# Side-chain substitutions in a nanobody against a *Guillardia theta* PDZ protein

The target was a PDZ domain-containing protein from *Guillardia theta*, possibly a single domain of it. The site considered here spanned several strands, with adjoining loops and helical segments.

Target sequence: MNASLASTKQPAGQGKRGGVGIVCCHEDLSGALRVIACVKGSPAERSKKIFPGMALVKIDEEPVEGKSMERIGILMGGTIGSSVRLTLLQPDKHPVSVTLQRAPC

Starting nanobody (VHH, 119 residues): QVQLQESGGGLVQAGGSLRLSCAASGTISSIDVMGWYRQAPGKQREWVAGITSDGSTFYADFVKGRFTISRDNAKNTVFLQMNSLKPEDTAVYYCNRLPSFWGYRPAPWGKGTQVTVSS

Computed backbone of the complex, before any changes:
């Protein structure tokens, strides 16, 4: 993972991207990234672990703090069938880790 | 790539109404979630409302029933009906995809449409 990581070529296969179906936004006052909804039938909804009012704090190893919704969308998306690990806070601030497989839209 | 153009803004007195439109150059029927955002001078862009492809709607808390988002997939357009406008609603309004996280790239932001609410 040393010298081979110096390559900057764009990977092929970008046309096969999927997601997990979480709708989030920054709140007005706090700037926190709030889960608004899970899309019906999505991996997020089927997990039964992600609900409106939770706060999304990490996508894989990337903290979401300070990132634009555009950047967050890029991090959430990926190859269909690939996994993404989400770290969320419940309303009581207890952290939860959820791993989801990306699905076709 | 989808190109978005907002219209319908203007100057209105407090308590008044405006209807914003968002015309897309690409097909929006395949876009899972569309939304409206706004940006007041010196502030960060904030989410206002969202609508899924199946018509489910979501609103920021400050809307409090005053705004209604809708979409017309045949006309490739998203709307925001704004009623009971307040001076604090003054901002440039933008439409874009909300990150539903279905592996799409965000569309470039349009120029927006100015809404000015006088007291």
């Amino acid at each position: 993972m040393n010298a081979s990581l110096a390559s900057t070529k764009q990977p092929a296969g970008q046309g096969k991207r999927g997601g997990v179906g979480i709708v989030c936004c920054h709140e007005d006052l706090s700037g926190a990234l709030r889960v608004i909804a899970c899309v019906k039938g999505s991996p997020a909804e089927r997990s039964k672990k992600i609900f409106p009012g939770m706060a999304l704090v990490k996508i894989d190893e990337e903290p979401v703090e300070g990132k634009s919704m555009e950047r967050i969308g890029i991090l959430m998306g990926g190859t269909i069938g690939s996994s993404v690990r989400l770290t969320l806070l419940q309303p009581d601030k207890h952290p939860v880790s959820v791993t989801l497989q990306r699905a076709p839209c | 790539q989808v190109q978005l153009q907002e219209s319908g803004g203007g100057l209105v007195q407090a308590g008044g109404s405006l209807r914003l439109s968002c015309a897309a150059s690409g097909t929006i029927s395949s876009i899972d979630v569309m939304g409206w955002y706004r940006q007041a001078p010196g502030k960060q862009r904030e989410w206002v409302a969202g609508i899924t492809s199946d018509g489910s709607t979501f609103y920021a808390d400050f809307v409090k029933g005053r705004f209604t988002i809708s979409r017309d997939n045949a006309k490739n357009t998203v709307f925001l009906q704004m009623n009971s406008l307040k001076p604090e609603d003054t901002a440039v309004y933008y439409c874009n995809r909300l990150p539903s996280f279905w592996g799409y790239r965000p569309a470039p932001w349009g120029k927006g449409t100015q809404v000015t609410v006088s007291s």

Residues are numbered sequentially along each chain, not by an antibody scheme. All structures and binding effects were inferred by computation, not observed. Each step altered the parent sequence, the best design up to that point. Substituted residues always belong to the nanobody.

## Step 1: tyrosine in place of Leu98, leucine in place of Phe101

Both positions lay in CDR3, with contacts unknown because the starting nanobody had no reliable pose. The variant's predicted binding was weaker than the parent's, and it too lacked a pose that might explain why.

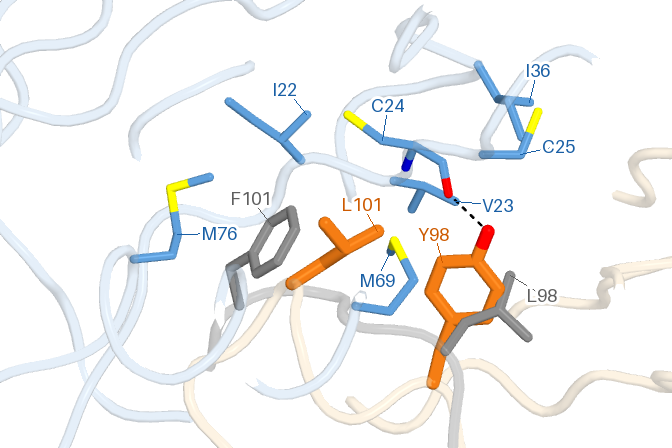
Tyr98 and Leu101 near target Val23, Cys24 and Met76, with old side chains gray, new ones orange and target residues blue. In every panel, a dashed line is a polar contact in that particular model; the text counts only contacts that most of the models share.

## Step 2: leucine in place of Phe58, tyrosine in place of Trp102

These aromatic residues, in CDR2 and CDR3 respectively, had no known partners. Computationally, shrinking both appeared neutral, and the pose remained uncertain.

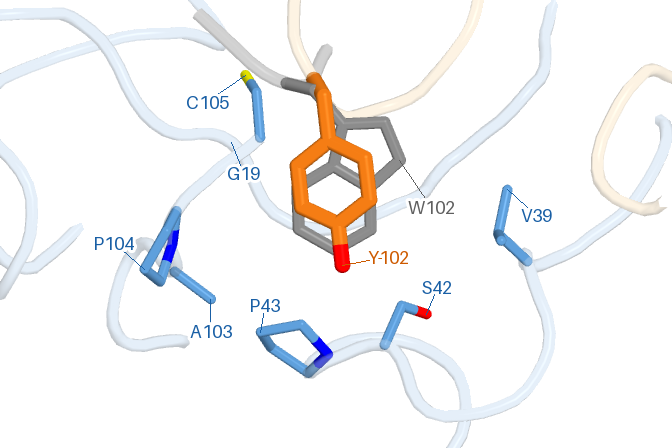
Tyrosine in place of Trp102, with target Val39, Pro43 and Pro104.

## Step 3: methionine in place of Pro99, leucine in place of Phe101

This pair removed two CDR3 rings whose contacts were unknown. The modelled interaction was essentially unaffected. No pose emerged, but Leu101 evidently did not always incur the penalty of step 1.

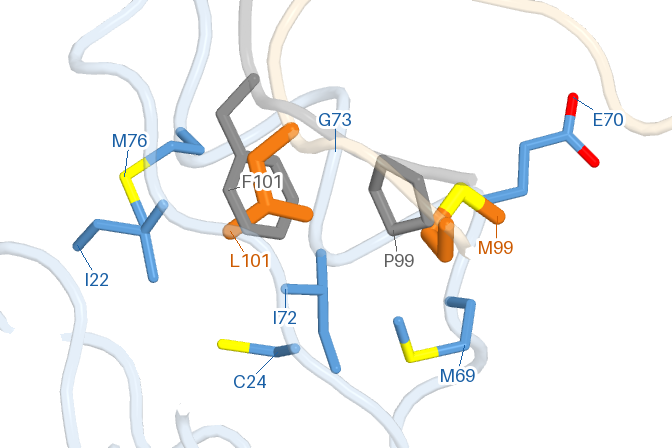
Met99 and Leu101, with target Cys24, Met69 and Met76.

## Step 4: glycine in place of Asp54, aspartate in place of Ala107

CDR2 lost a negative charge and CDR3 gained one, at positions without established contacts. Predicted binding was about as strong as before, and the nanobody's placement stayed unresolved.

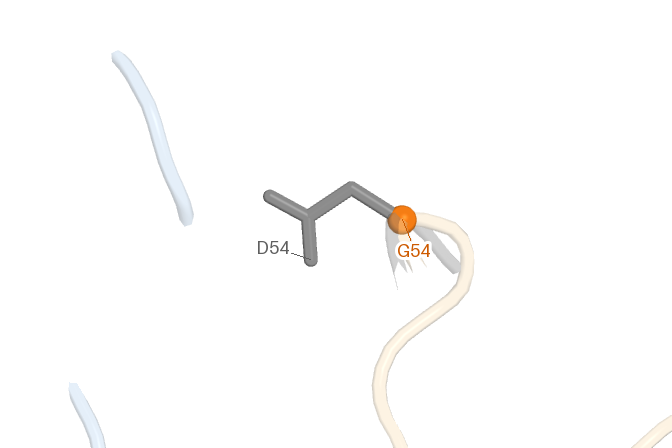
Glycine in place of Asp54, with the old binder laid onto the new pose and no target residue close enough to draw.

## Step 5: valine in place of Phe58, lysine in place of Pro106

Neither Phe58 nor Pro106, in CDR3, had assignable contacts. The substitutions appeared neutral for predicted binding and were not retained. A pose nevertheless emerged, with Val58 against target Ile36 and Pro52 and Lys106 making no lasting contact. A compact, nonpolar side chain plausibly suited that hydrophobic patch.

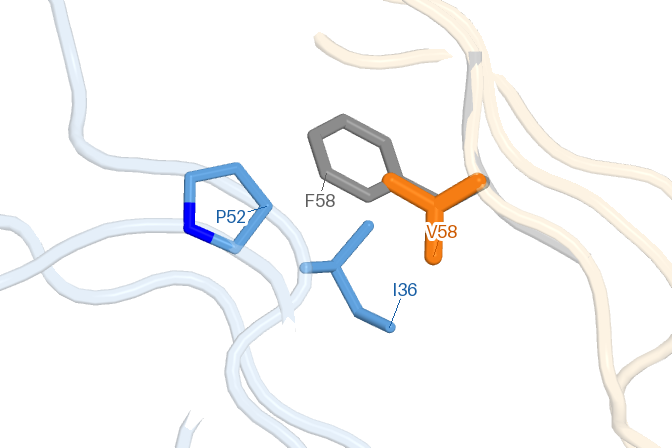
Valine in place of Phe58 beside target Ile36 and Pro52, with the old binder laid onto the new pose.

## Step 6: proline in place of Leu98, isoleucine in place of Phe101

The parent was still the starting sequence, so both residues' partners remained unknown. The modelled interaction suffered, and no dependable pose resulted. Proline's backbone constraint or the loss of the aromatic ring could have contributed.

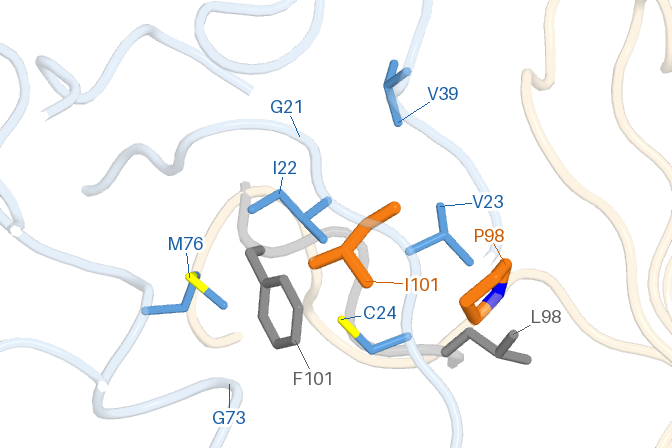
Pro98 and Ile101, with target Val23, Cys24 and Met76.

## Step 7: leucine in place of Val33, glycine in place of Ser100

Val33 in CDR1 and Ser100 in CDR3 had no defined contacts. The variant was predicted to bind more weakly. Without a pose, the cause could not be traced to leucine's bulk or glycine's flexibility.

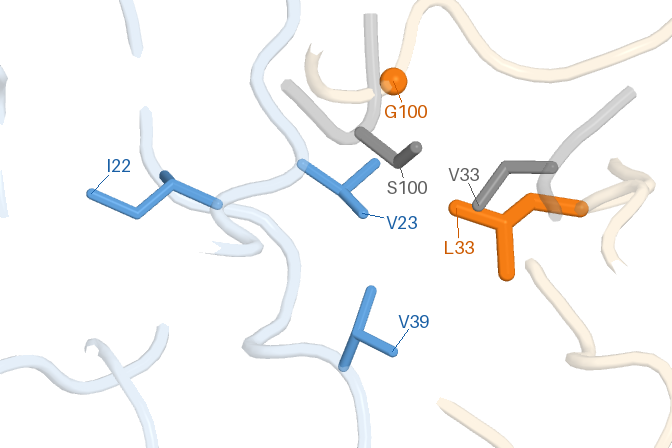
Leu33 and Gly100, with target Ile22, Val23 and Val39.

## Step 8: glutamine in place of Leu98, lysine in place of Arg105

At these CDR3 positions, both without known partners, one substitution added polarity and the other conserved charge. Their computed effect appeared neutral, and the pose remained unsettled.

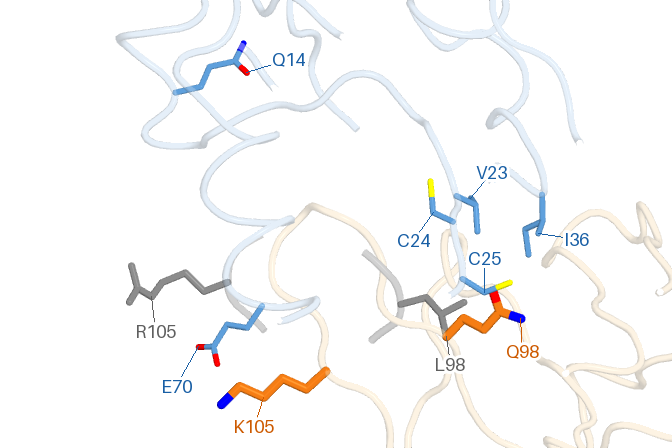
Gln98 and Lys105, with target Val23, Cys25 and Glu70.

## Step 9: lysine in place of Phe101, glutamine in place of Gly103

Two long polar side chains replaced CDR3 residues of unknown contacts. The predicted interaction suffered. No reliable pose emerged, so any cost of lost hydrophobic surface or loop flexibility was conjectural.

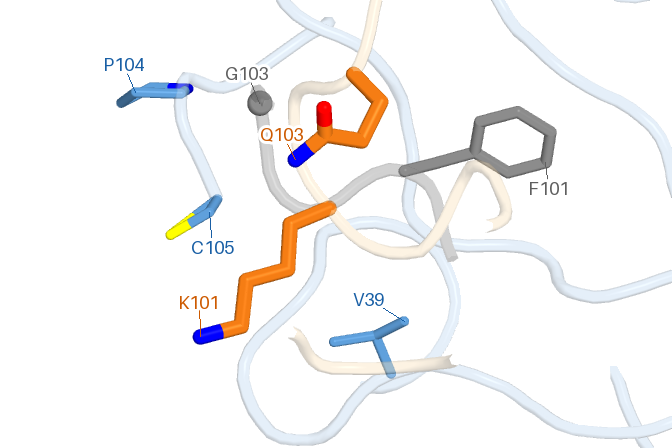
Lys101 and Gln103, with target Val39, Pro104 and Cys105 and the old binder laid onto the new pose.

## Step 10: phenylalanine in place of Ser29, glycine in place of Arg105

CDR1 gained a ring and CDR3 lost a charge, again where no contacts could be assigned. Predicted binding roughly matched the parent's. The pose stayed uncertain, but Arg105 seemed dispensable in this background.

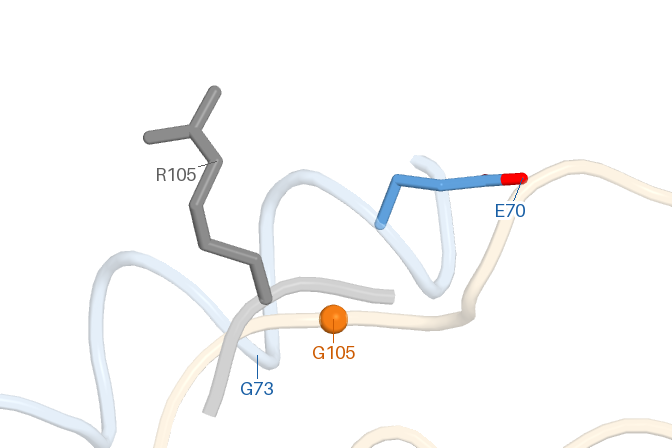
Glycine in place of Arg105, with target Glu70 and Gly73 and the old binder laid onto the new pose.

## Step 11: alanine in place of Phe101, lysine in place of Pro106

Neither original residue had known partners. In the model, this pair appeared to compromise binding and gave no firm pose. Lys106 had been tolerated in step 5, albeit in different company, which cast suspicion on Ala101.

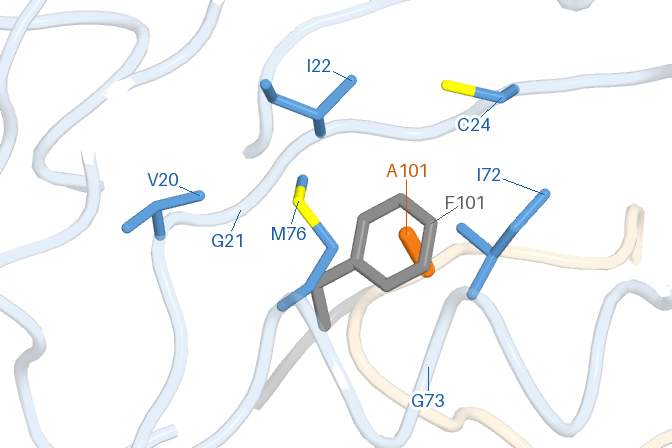
Alanine in place of Phe101, with target Ile22, Ile72 and Met76.

## Step 12: isoleucine in place of both Phe58 and Leu98

Two hydrophobic residues without defined contacts gave way to β-branched ones. The predicted interaction benefited, and this variant became the parent sequence. Ile58 rested on target Arg34, Ile36 and Pro52, and Ile98 on target Val23 and Cys25. Both valine and isoleucine at 58 had accompanied a defined pose, whereas leucine had not, suggesting that β-branching fitted this surface. The gain could not be credited to either substitution alone.

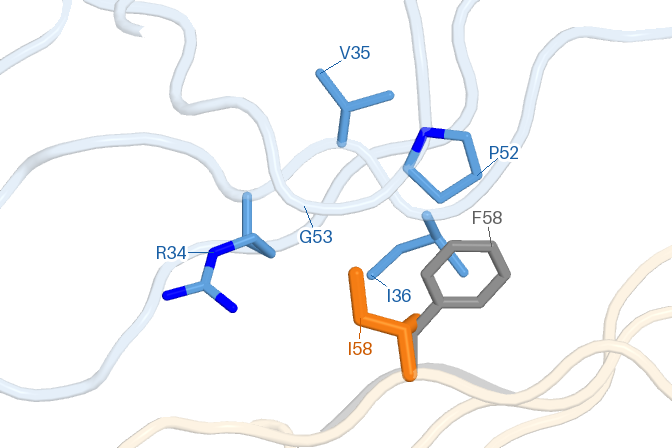
Isoleucine in place of Phe58 near target Arg34, Ile36 and Pro52, with the old binder laid onto the new pose.

## Step 13: methionine in place of Gly50, alanine in place of Ser100

Gly50, in CDR2, had grazed target Ile36, while Ser100 had brushed target Ile22, Val23 and Val39. The variant's predicted binding was far weaker, and the pose was lost. Methionine may have been too large for the space, although the missing serine hydroxyl could also have mattered.

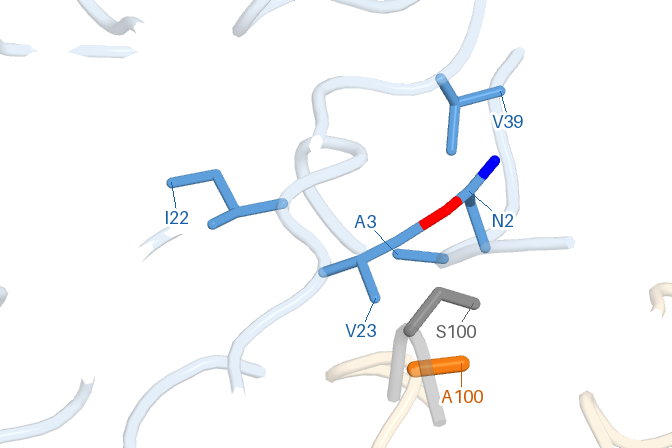
Alanine in place of Ser100, with target Ile22, Val23 and Val39.

## Step 14: phenylalanine in place of Ile58, isoleucine in place of Phe101

Ile58 had contacted target Arg34, Ile36 and Pro52, and Phe101 had nestled against target Cys24, Met69, Ile72, Gly73 and Met76. The pair appeared to compromise modelled binding severely, leaving no reliable pose. Both hydrophobic patches may have been disturbed, one by excess bulk and the other by losing a broad ring.

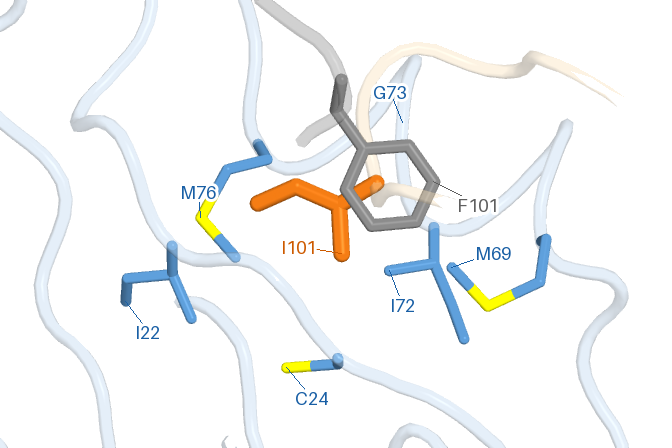
Isoleucine in place of Phe101, with target Met69, Ile72 and Met76.

## Step 15: aspartate in place of Tyr104, serine in place of Ala107

Neither CDR3 residue had touched the target consistently. The predicted interaction benefited greatly, and the variant became the parent sequence. The new residues made no lasting contacts either. Elsewhere, nanobody Ile98 gained packing against target Cys24 and nanobody Pro99 formed a backbone-to-backbone hydrogen bond with it, while framework Tyr37 lost contact with target Cys25. The effect was probably indirect, perhaps through the loop's conformation.

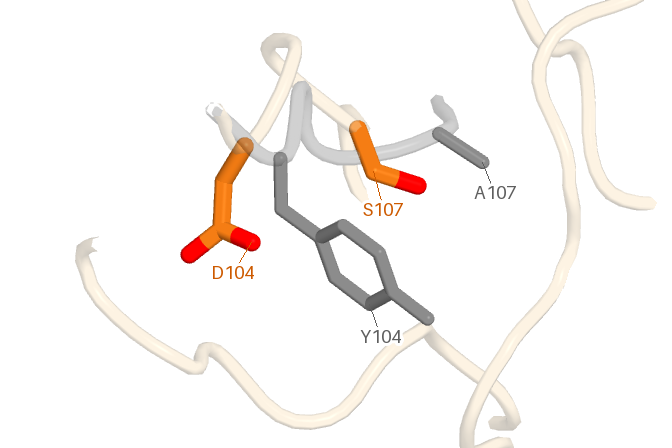
Asp104 and Ser107, with no target residue close enough to draw.

## Step 16: tryptophan in place of Ile98, glutamine in place of Phe101

Ile98 had lain against target Val23, Cys24, Cys25 and Ile36, and Phe101 against target Met69, Ile72, Gly73 and Met76. Predicted binding was much weaker than in the parent, with no dependable pose. Tryptophan may have crowded the strands, and polar glutamine probably suited the methionine-rich patch poorly.

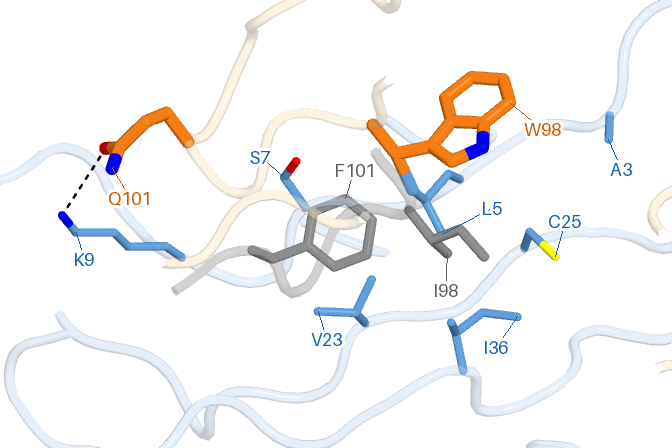
Trp98 and Gln101, with target Val23, Cys25 and Ile36.

## Step 17: threonine in place of Val33, tryptophan in place of Ser100

Val33 had packed against target Val23, while Ser100 had skimmed target Gly21, Ile22, Val23 and Val39. The substitutions appeared to compromise computed binding heavily, and the pose dissolved. Threonine added polarity at a nonpolar contact, and tryptophan may have lacked room. Size alone could not explain position 100, however, since the glycine and alanine variants had also fared worse.

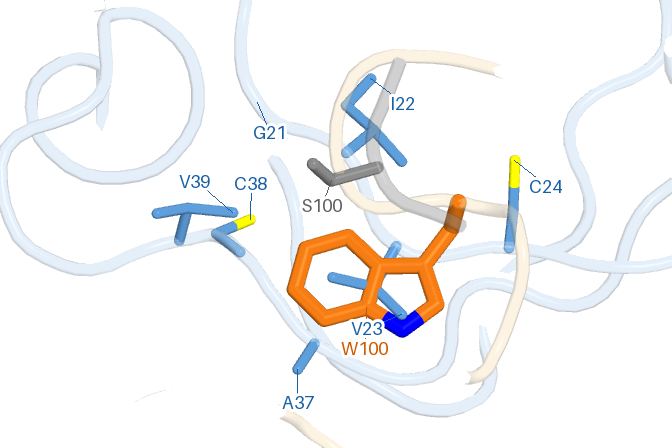
Tryptophan in place of Ser100 near target Ile22, Val23 and Val39, with the variant laid onto the earlier design's pose.

## Step 18: asparagine in place of both Ile31 and Tyr59

Ile31, in CDR1, had made no persistent contact, whereas the backbone of Tyr59, in CDR2, had hydrogen-bonded to target Arg34. The predicted interaction benefited, and both substitutions were retained. Asn31 stayed clear of the target, Asn59 only grazed target Glu27, and the hydrogen bond between nanobody Pro99 and target Cys24 disappeared. These contacts did not explain the gain.

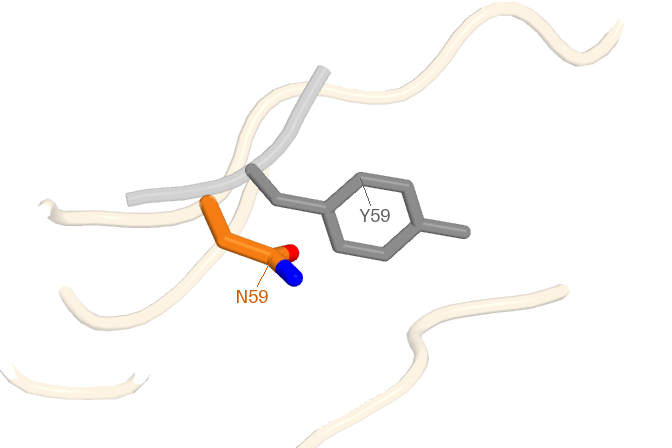
Asparagine in place of Tyr59, with no target residue close enough to draw.

## What the predictions favored at this target

The best design combined Asn31, Ile58, Asn59, Ile98, Asp104 and Ser107. It had a confidently modelled interface and was predicted to bind far better than the start.

Final sequence: QVQLQESGGGLVQAGGSLRLSCAASGTISSNDVMGWYRQAPGKQREWVAGITSDGSTINADFVKGRFTISRDNAKNTVFLQMNSLKPEDTAVYYCNRIPSFWGDRPSPWGKGTQVTVSS

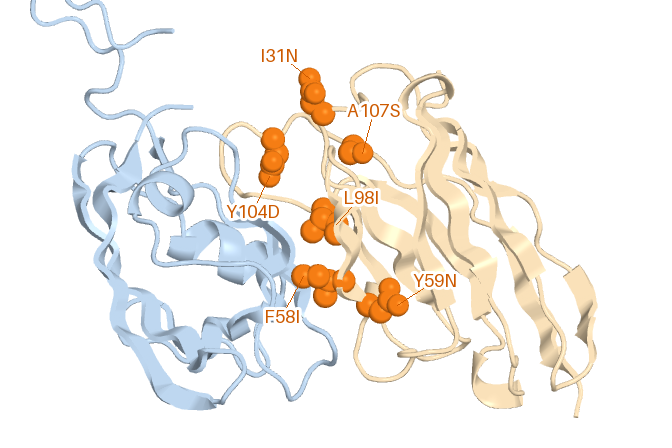
The final complex, with the target pale blue, the nanobody pale orange and side chains differing from the start as orange spheres.

The predictions favored compact, β-branched hydrophobic residues against the target's strands: Val33 on target Val23, Ile98 on target Val23, Cys25 and Ile36, and Ile58 on target Arg34, Ile36 and Pro52. CDR3 aromatics covered broader surfaces. Phe101 met the target's helical patch from Met69 to Met76, while Trp102 packed against target residues including Val39, Pro43 and Pro104 and hydrogen-bonded to the backbones of target Gly19 and Ala103.

Framework residues, never varied, completed the interface. Tyr37 again touched target Cys25, Gln44 met target Leu29, and Trp47 covered target Cys25, Glu27, Arg34 and Ile36. Asp61 formed a salt bridge with target Arg34 and a backbone hydrogen bond to target Glu27, despite their like charges.

Away from the main contacts, the predictions favored small polar residues at 31, 59, 104 and 107. They argued against bulk at 50, 58 and 98, and against replacing Val33, Ser100 or Phe101. Because substitutions always came in pairs, each of these single-position preferences remained an inference.